Substitutions in a helical minibinder against a DsbD N-terminal domain

A phenylalanine on a β-strand is the landmark of this site, with a pair of cysteines on one side and a short proline-containing loop on the other. The target is a thiol:disulfide interchange protein DsbD N-terminal domain-containing protein from Myxococcaceae, and the binder is a 70-residue minibinder that meets it with two helices. All structures and binding changes described here come from a model's predictions for each variant, not from measurement.

Target sequence: MDPASLYEVTTEGTSTQVKAGEKGTFVLAIKSKAGAHVSDEAPLKLELKGSQLTPAKEKLVLADSVARKAEGQAFADPRFEVPFTAAAAGKGSLDAKLVFFICTEKLCARQQKTFSLPVEVL

Starting binder sequence: NNSGRSRSRIERIREMMERIRRFMRAFRELLEEAEESGEDGEMLERLADQLQFFFKMYERARRLLEEVED

In the starting complex, binder helix 1 follows the target's E41–P43 loop. Binder M24 and R28 meet target E41, L31 and E32 rest against target P43, and E35 forms a salt bridge with target R110. Helix 2 crosses the phenylalanine, target F101, with L44 and A48, and runs along target C103–R110, where binder E45, D49, Q52 and K56 hydrogen-bond to the backbone. Substitutions always refer to the binder, and each variant is built on the current lead, initially this design.

Against the starting design, the F23K/G41N variant wins on predicted affinity. Binder position 23, in helix 1, makes no lasting target contact as either phenylalanine or lysine. In helix 2, G41 also makes none, but its replacement N41 hydrogen-bonds to target R110, and binder E35 gains a salt bridge with target K45. An amide oxygen is a good partner for arginine, which makes G41N the likelier contributor, although the substitutions are not tested apart. Both enter the lead.

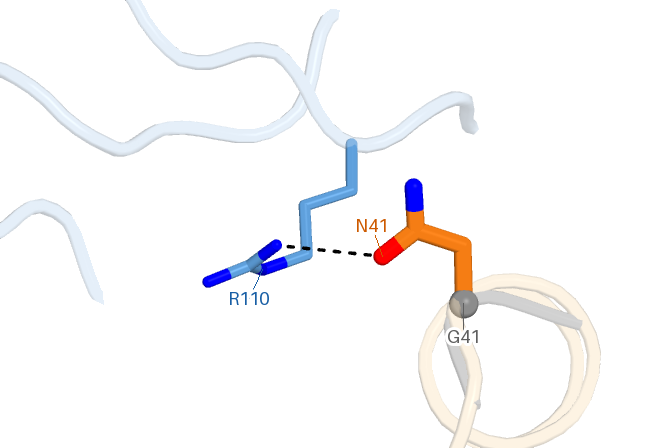
G41N near target R110, with the old residue in gray, the new one in orange and target residues in blue. Throughout, dashed lines are the polar contacts of just the one model drawn; the description keeps to bonds found in a majority of the models.

The E45R/D49E variant's predicted affinity for the target falls sharply, and the model cannot place it reliably. In the lead, binder E45 lies against target A109 and R110, and D49 against target L107, with hydrogen bonds to the backbone of R110 and C108 respectively. Arginine at 45 would bring a positive charge beside target R110, while glutamate at 49 could overshoot its backbone partner. Either might account for the loss, and the lead is unchanged.

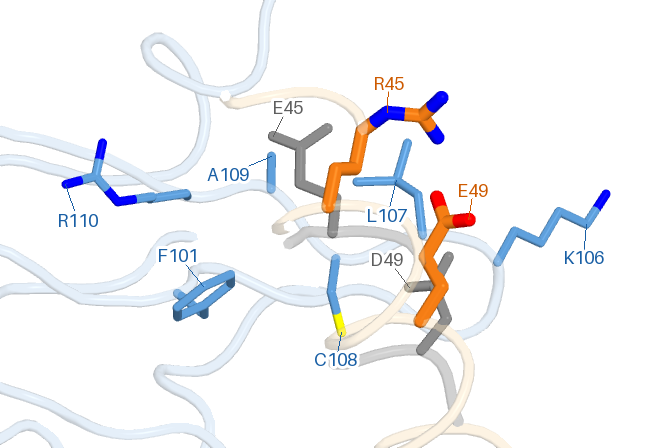
E45R/D49E beside target F101 and K106–R110.

The R28K/L44Y/A48V variant is expected to lose much of its affinity. No dependable complex emerges, so only the former contacts are known. Binder R28 hydrogen-bonds to the backbone of target E41, while L44 and A48 cover target F101 and touch R110 and C108 respectively. Lysine keeps the charge of arginine but offers fewer hydrogen bonds, and both helix 2 substitutions add bulk over the aromatic ring. Crowding is a plausible cause, but the three effects cannot be separated.

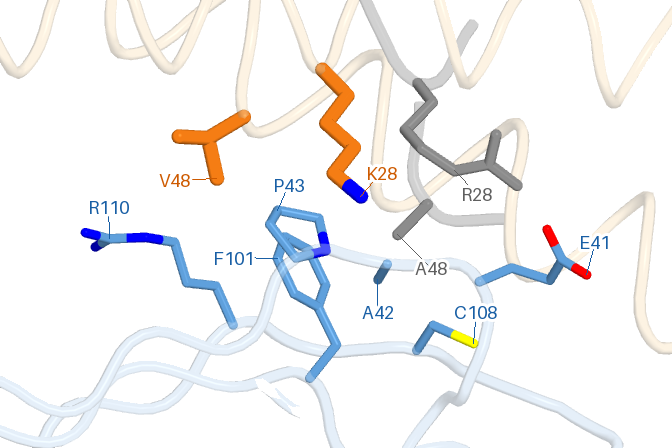
R28K and A48V with target E41, A42, P43, F101, C108 and R110.

Against the current lead, L44F/D49Q loses heavily on predicted affinity, again with an uncertain binding mode. Phenylalanine puts a rigid ring where binder L44 fits against target F101 and R110. Glutamine lengthens the side chain that bonds to the backbone of target C108. Each position has now been enlarged in different ways in unfavorable variants, which hints at limited room without establishing it for either.

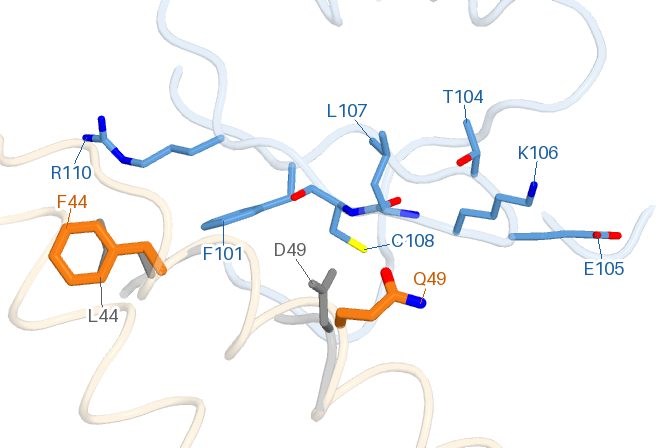
D49Q and L44F with target F101, T104–C108 and R110.

Modelled affinity of the E35L/L51F/F55Q variant decreases greatly, and its position on the target is unresolved. Leucine cannot make the salt bridges that binder E35, in helix 1, forms with target K45 and R110. In helix 2, L51 lies against target E41 and A42, and F55 against E41; the first becomes bulkier and the second polar. Lost charge pairing and disturbed packing may both contribute.

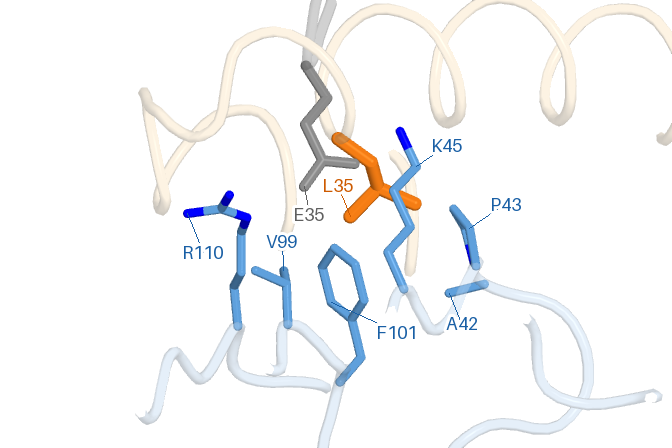
E35L laid onto the earlier design's pose, near target P43, K45, F101 and R110.

The R28K/A48F variant is predicted to give up a great deal of affinity, and it too has no reliable bound structure. Binder A48 presents only a methyl group to target F101 and C108, so a phenyl ring there could hold the helix away from the surface. However, R28K again alters the residue bonded to the backbone of target E41, and the loss cannot be assigned to position 48 alone.

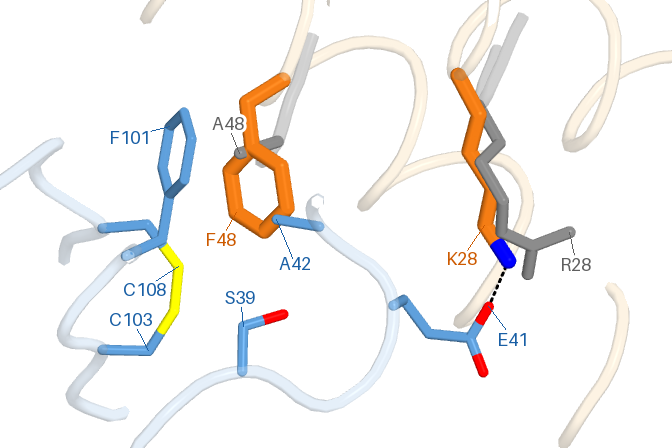
A48F and R28K with target S39, E41, A42, F101, C103 and C108.

Compared with the current lead, L44V/E45F loses by a wide margin on computed affinity. The model finds no convincing placement for it. Valine shortens the binder's reach toward target F101 and R110 and suits a helix less well than leucine. Phenylalanine at 45 has no polar group to replace the hydrogen bond from binder E45 to the backbone of R110. The lead remains F23K/G41N.

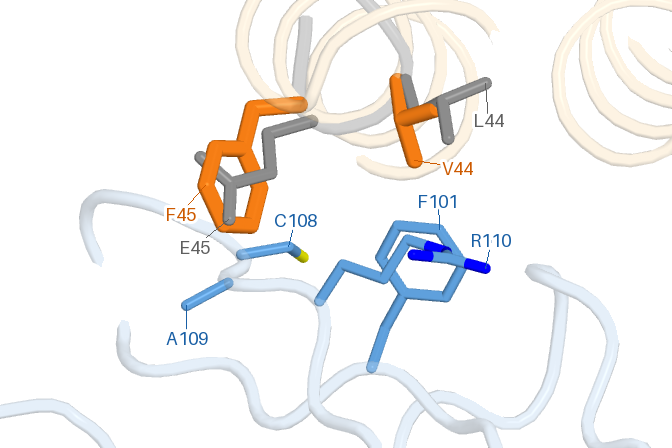
E45F and L44V laid onto the earlier design's pose, beside target F101 and C108–R110.

The E32H/D49N variant's predicted affinity increases. In helix 1, H32 keeps the contact of E32 with target P43 and adds a hydrogen bond to the backbone of target E41. In helix 2, N49 retains the contact with target L107 and the bond to the C108 backbone, and now also nestles against C108. Asparagine preserves the length of aspartate, and both substitutions remove a negative charge, which may suit positions close to backbone carbonyls. Some neighboring contacts lapse, including binder L31 with target F101. The pair is carried forward, with the credit undivided.

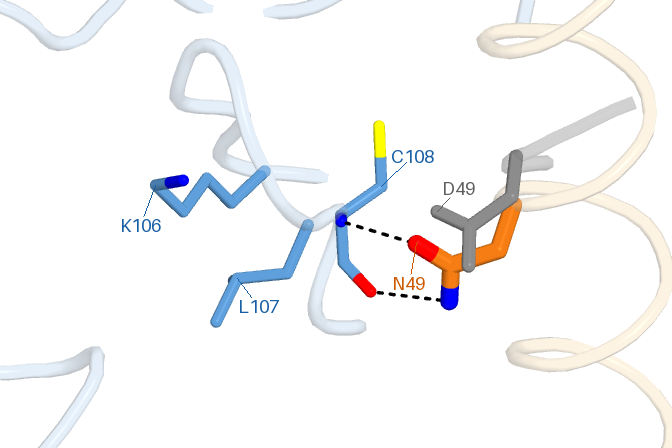
D49N beside target K106, L107 and C108.

The E35D/E45V/K56M variant is expected to lose affinity by a large amount. Binder D35 forms a salt bridge with target K45 in place of the one E35 made with R110. M56 lies against target E105 without the backbone hydrogen bond of K56. V45 only grazes target F101, C108 and R110, and the hydrogen bond to the R110 backbone is gone. Binder N41 also loses touch with R110, so the binder's hold on that arginine loosens from several directions.

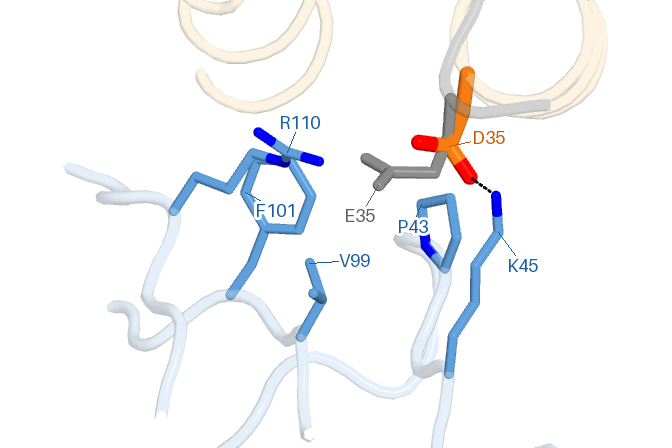
E35D with target P43, K45, V99, F101 and R110.

Against the current lead, K56M/R62Q/E66R ties on predicted affinity. Binder positions 62 and 66, late in helix 2, have no persistent target contact before or after. Methionine at 56 again exchanges a hydrogen bond to the backbone of target E105 for contact with that residue, and binder Q52 slips off target C103. The exchange appears roughly even, and the lead stays as it is.

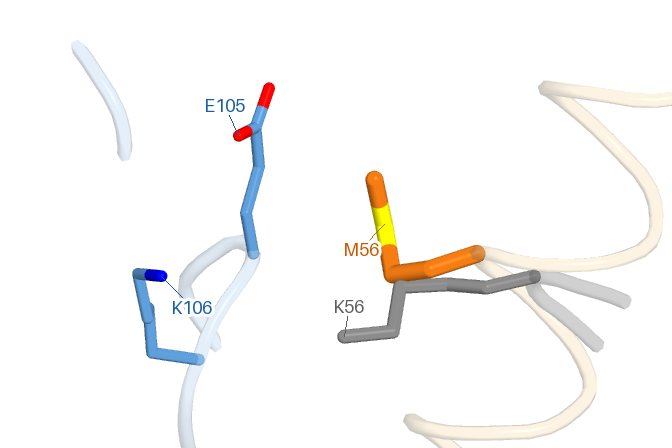
K56M beside target E105 and K106.

Computed affinity of the E35D/K56M variant is about maintained. Binder D35 touches target P43 and pairs with K45 rather than R110, and M56 rests on target E105. This variant is not adopted, but it differs from E35D/E45V/K56M only in retaining binder E45. That comparison assigns the earlier large loss to E45V in this background, probably because valine cannot hydrogen-bond to the backbone of target R110.

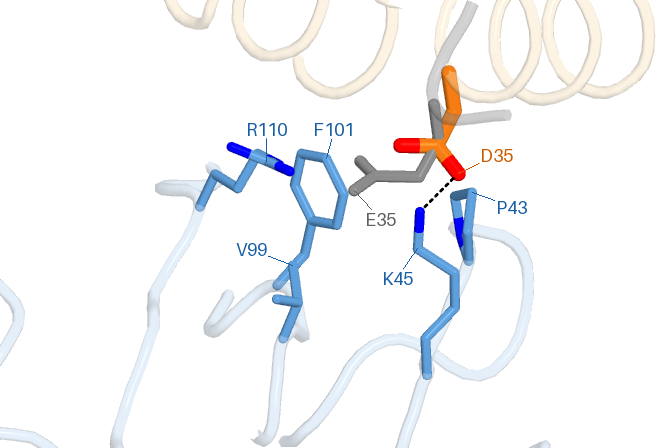
E35D near target P43, K45, F101 and R110.

The Q52N/K56M/E59V variant is predicted to gain affinity. Binder N52 keeps the hydrogen bond to the backbone of target T104 and the contact with C108, though not that with C103. M56 lies against target E105, position 59 stays clear of the target, and binder L31 regains target F101. Since K56M appeared in two neutral variants, the gain more likely involves the other substitutions. A shorter amide may hold the same bond with less flexibility, and E59V removes a charge, but the contacts do not decide between them. All three join the lead.

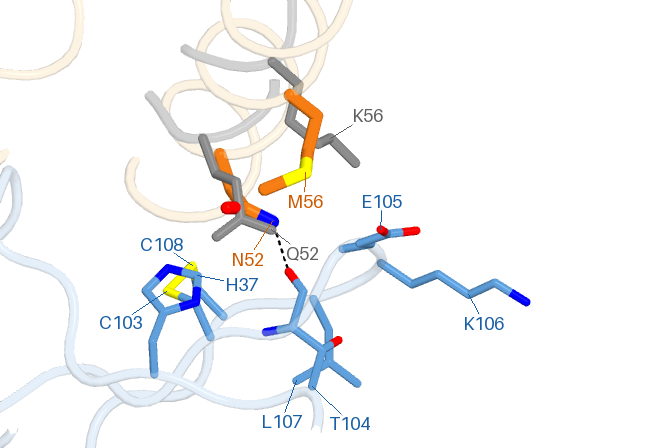
Q52N and K56M with target H37 and C103–C108.

Relative to this new lead, A48V/M56G loses substantially on modelled affinity. Binder V48 touches target A42 and C108 as well as F101, yet binder L31 loses its hold on all of A42, P43 and F101. The branched side chain may act as a wedge that lifts helix 1, consistent with the earlier variants enlarged at 48. Glycine at 56 also gives up the contact with target E105 and tends to destabilize helices, so it may share responsibility.

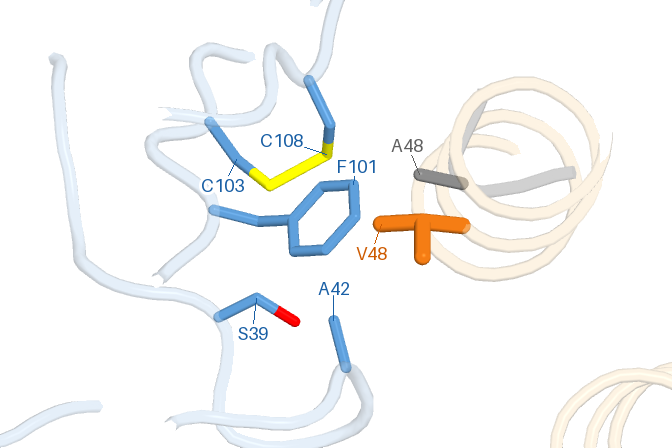
A48V among target S39, A42, F101, C103 and C108.

The N49L/M56H variant's predicted affinity drops steeply. Binder L49 spreads over target K106, L107 and C108 but cannot hydrogen-bond to the C108 backbone. H56 leaves target E105 for F75, and binder L31 and N41 lose target F101 and R110 respectively. Although other helix 2 contacts appear, covering a backbone polar group without a partner is probably costly; the share of M56H is unknown.

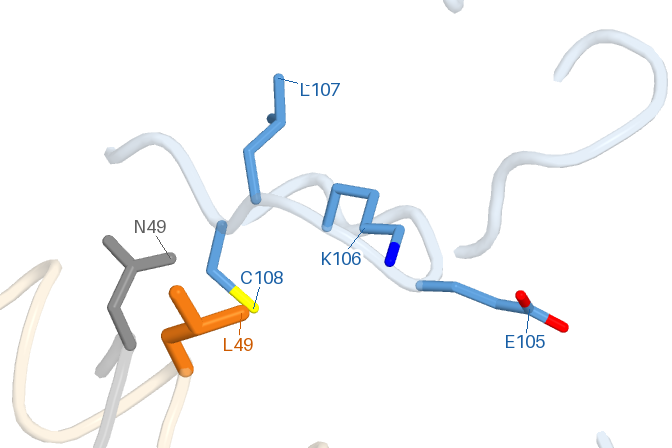
N49L beside target E105–C108.

The L31V/E35D variant is expected to lose affinity, though less severely. Binder V31 still touches target A42 and P43 but falls short of F101. D35 retains the salt bridge with target K45 and drops the one with R110. Because E35D was tolerated in a neutral variant, suspicion falls on L31V, whose smaller, β-branched side chain may fill the space beside the loop less well.

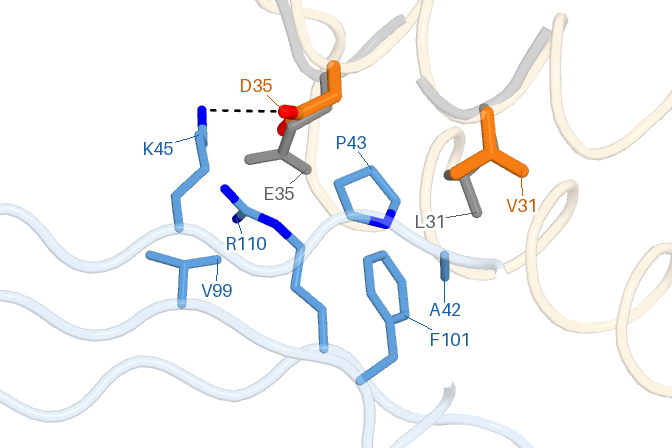
E35D and L31V with target A42, P43, K45, F101 and R110.

Against the current lead, R28N/F55Y loses markedly on predicted affinity. Binder N28 hydrogen-bonds to both the side chain and the backbone of target E41, but these bonds replace the salt bridge and close packing of R28. Y55 touches target F75 just as F55 does. The missing charge pair is the more visible explanation, although an unfavorable effect of the tyrosine hydroxyl cannot be excluded.

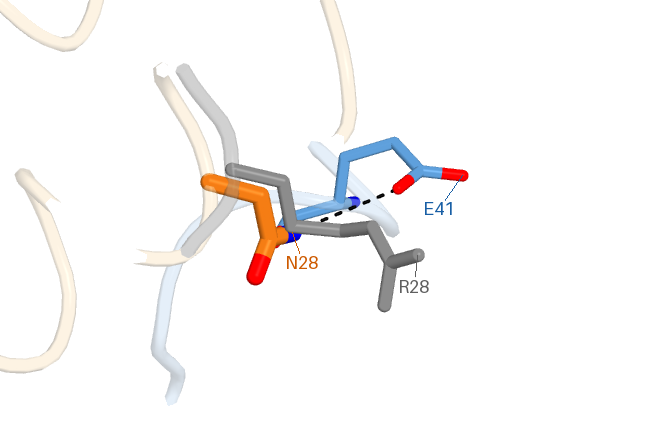
R28N beside target E41.

The E35D/F55V variant's computed affinity rises. Binder D35 again settles on target P43 and K45. V55 keeps the contact with target F75, and nearby binder residues gain partners: M56 reaches F75, V59 reaches A74 and N52 reaches C103. Removing the large ring may let this end of helix 2 lie closer to the target. Given that earlier variants with E35D brought no gain, F55V is the likelier source. Binder L31 loses target F101 here too, so that contact alone seems dispensable. Both substitutions are kept.

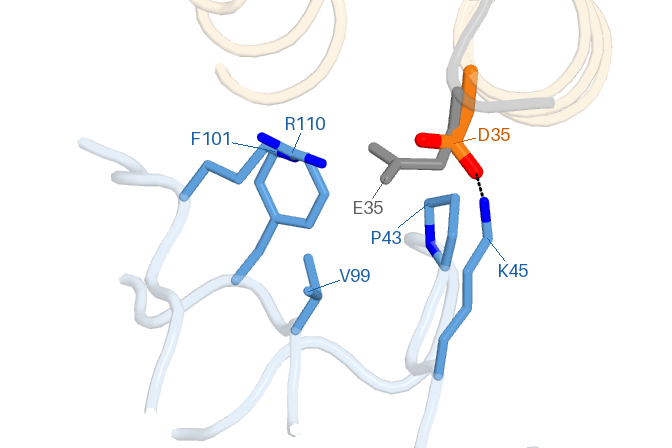
E35D among target P43, K45, V99, F101 and R110.

The R28I/L51A variant is predicted to lose much of the lead's affinity. Binder I28 still touches target E41 but cannot form a salt bridge, and A51, in helix 2, is too short to keep the contact that L51 makes with the same glutamate. Target E41 thus loses both a counter-charge and nonpolar cover. The result agrees with R28N/F55Y in suggesting that the charge matters, though neither variant isolates it.

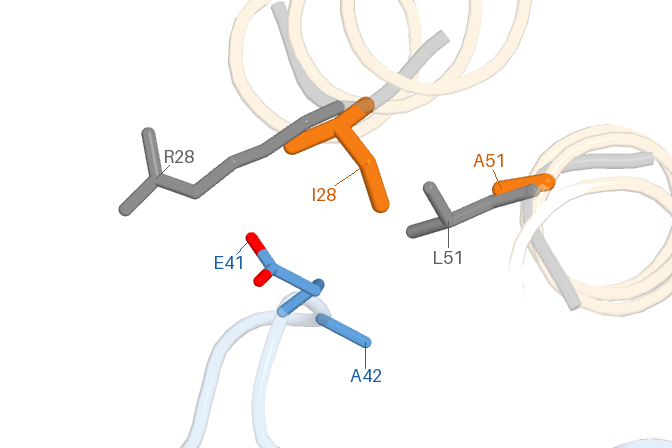
R28I and L51A with target E41 and A42.

The best design overall is therefore the lead established by E35D/F55V, which carries F23K/E32H/E35D/G41N/D49N/Q52N/F55V/K56M/E59V. Its predicted binding is far better than that of the starting design, and its interface is modelled with confidence.

Final binder sequence: NNSGRSRSRIERIREMMERIRRKMRAFRELLHEADESGEDNEMLERLANQLNFFVMMYVRARRLLEEVED

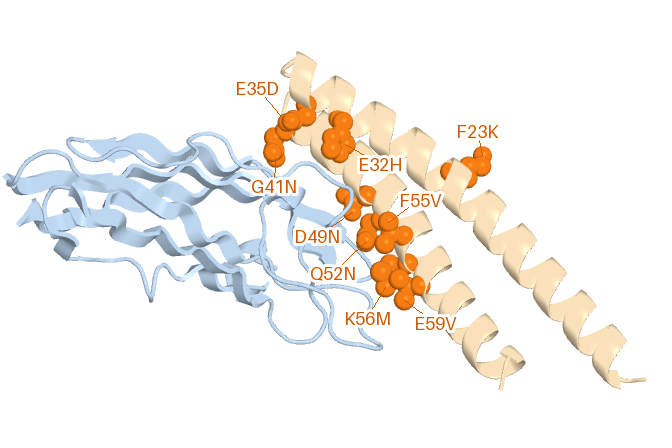
The final complex, with the target in pale blue, the binder in pale orange and side chains that differ from the start as orange spheres.

For this target, the predictions favor polar side chains that bond to the backbone around the cysteines: binder E45 to target R110, N49 to C108 and N52 to T104. The evidence is most direct for E45, where valine is costly; variants with longer or nonpolar residues at 49 also fare poorly. Over target F101, they favor leucine at binder 44 and alanine at 48, with added bulk best avoided.

At the target's E41–P43 loop, the preferred binder residues are arginine at 28 for the salt bridge, leucines at 31 and 51 for nonpolar contact, and histidine at 32 for a backbone bond. An acid at binder 35 pairs with target K45, and N41 rests against target R110. Toward target A74 and F75, moderate nonpolar side chains (binder V55, M56 and V59) are favored over an aromatic ring at 55. Most of these preferences rest on combined substitutions, but they suggest avoiding changes that trade a backbone hydrogen bond at 45 or 49, or the arginine at 28, for nonpolar contact.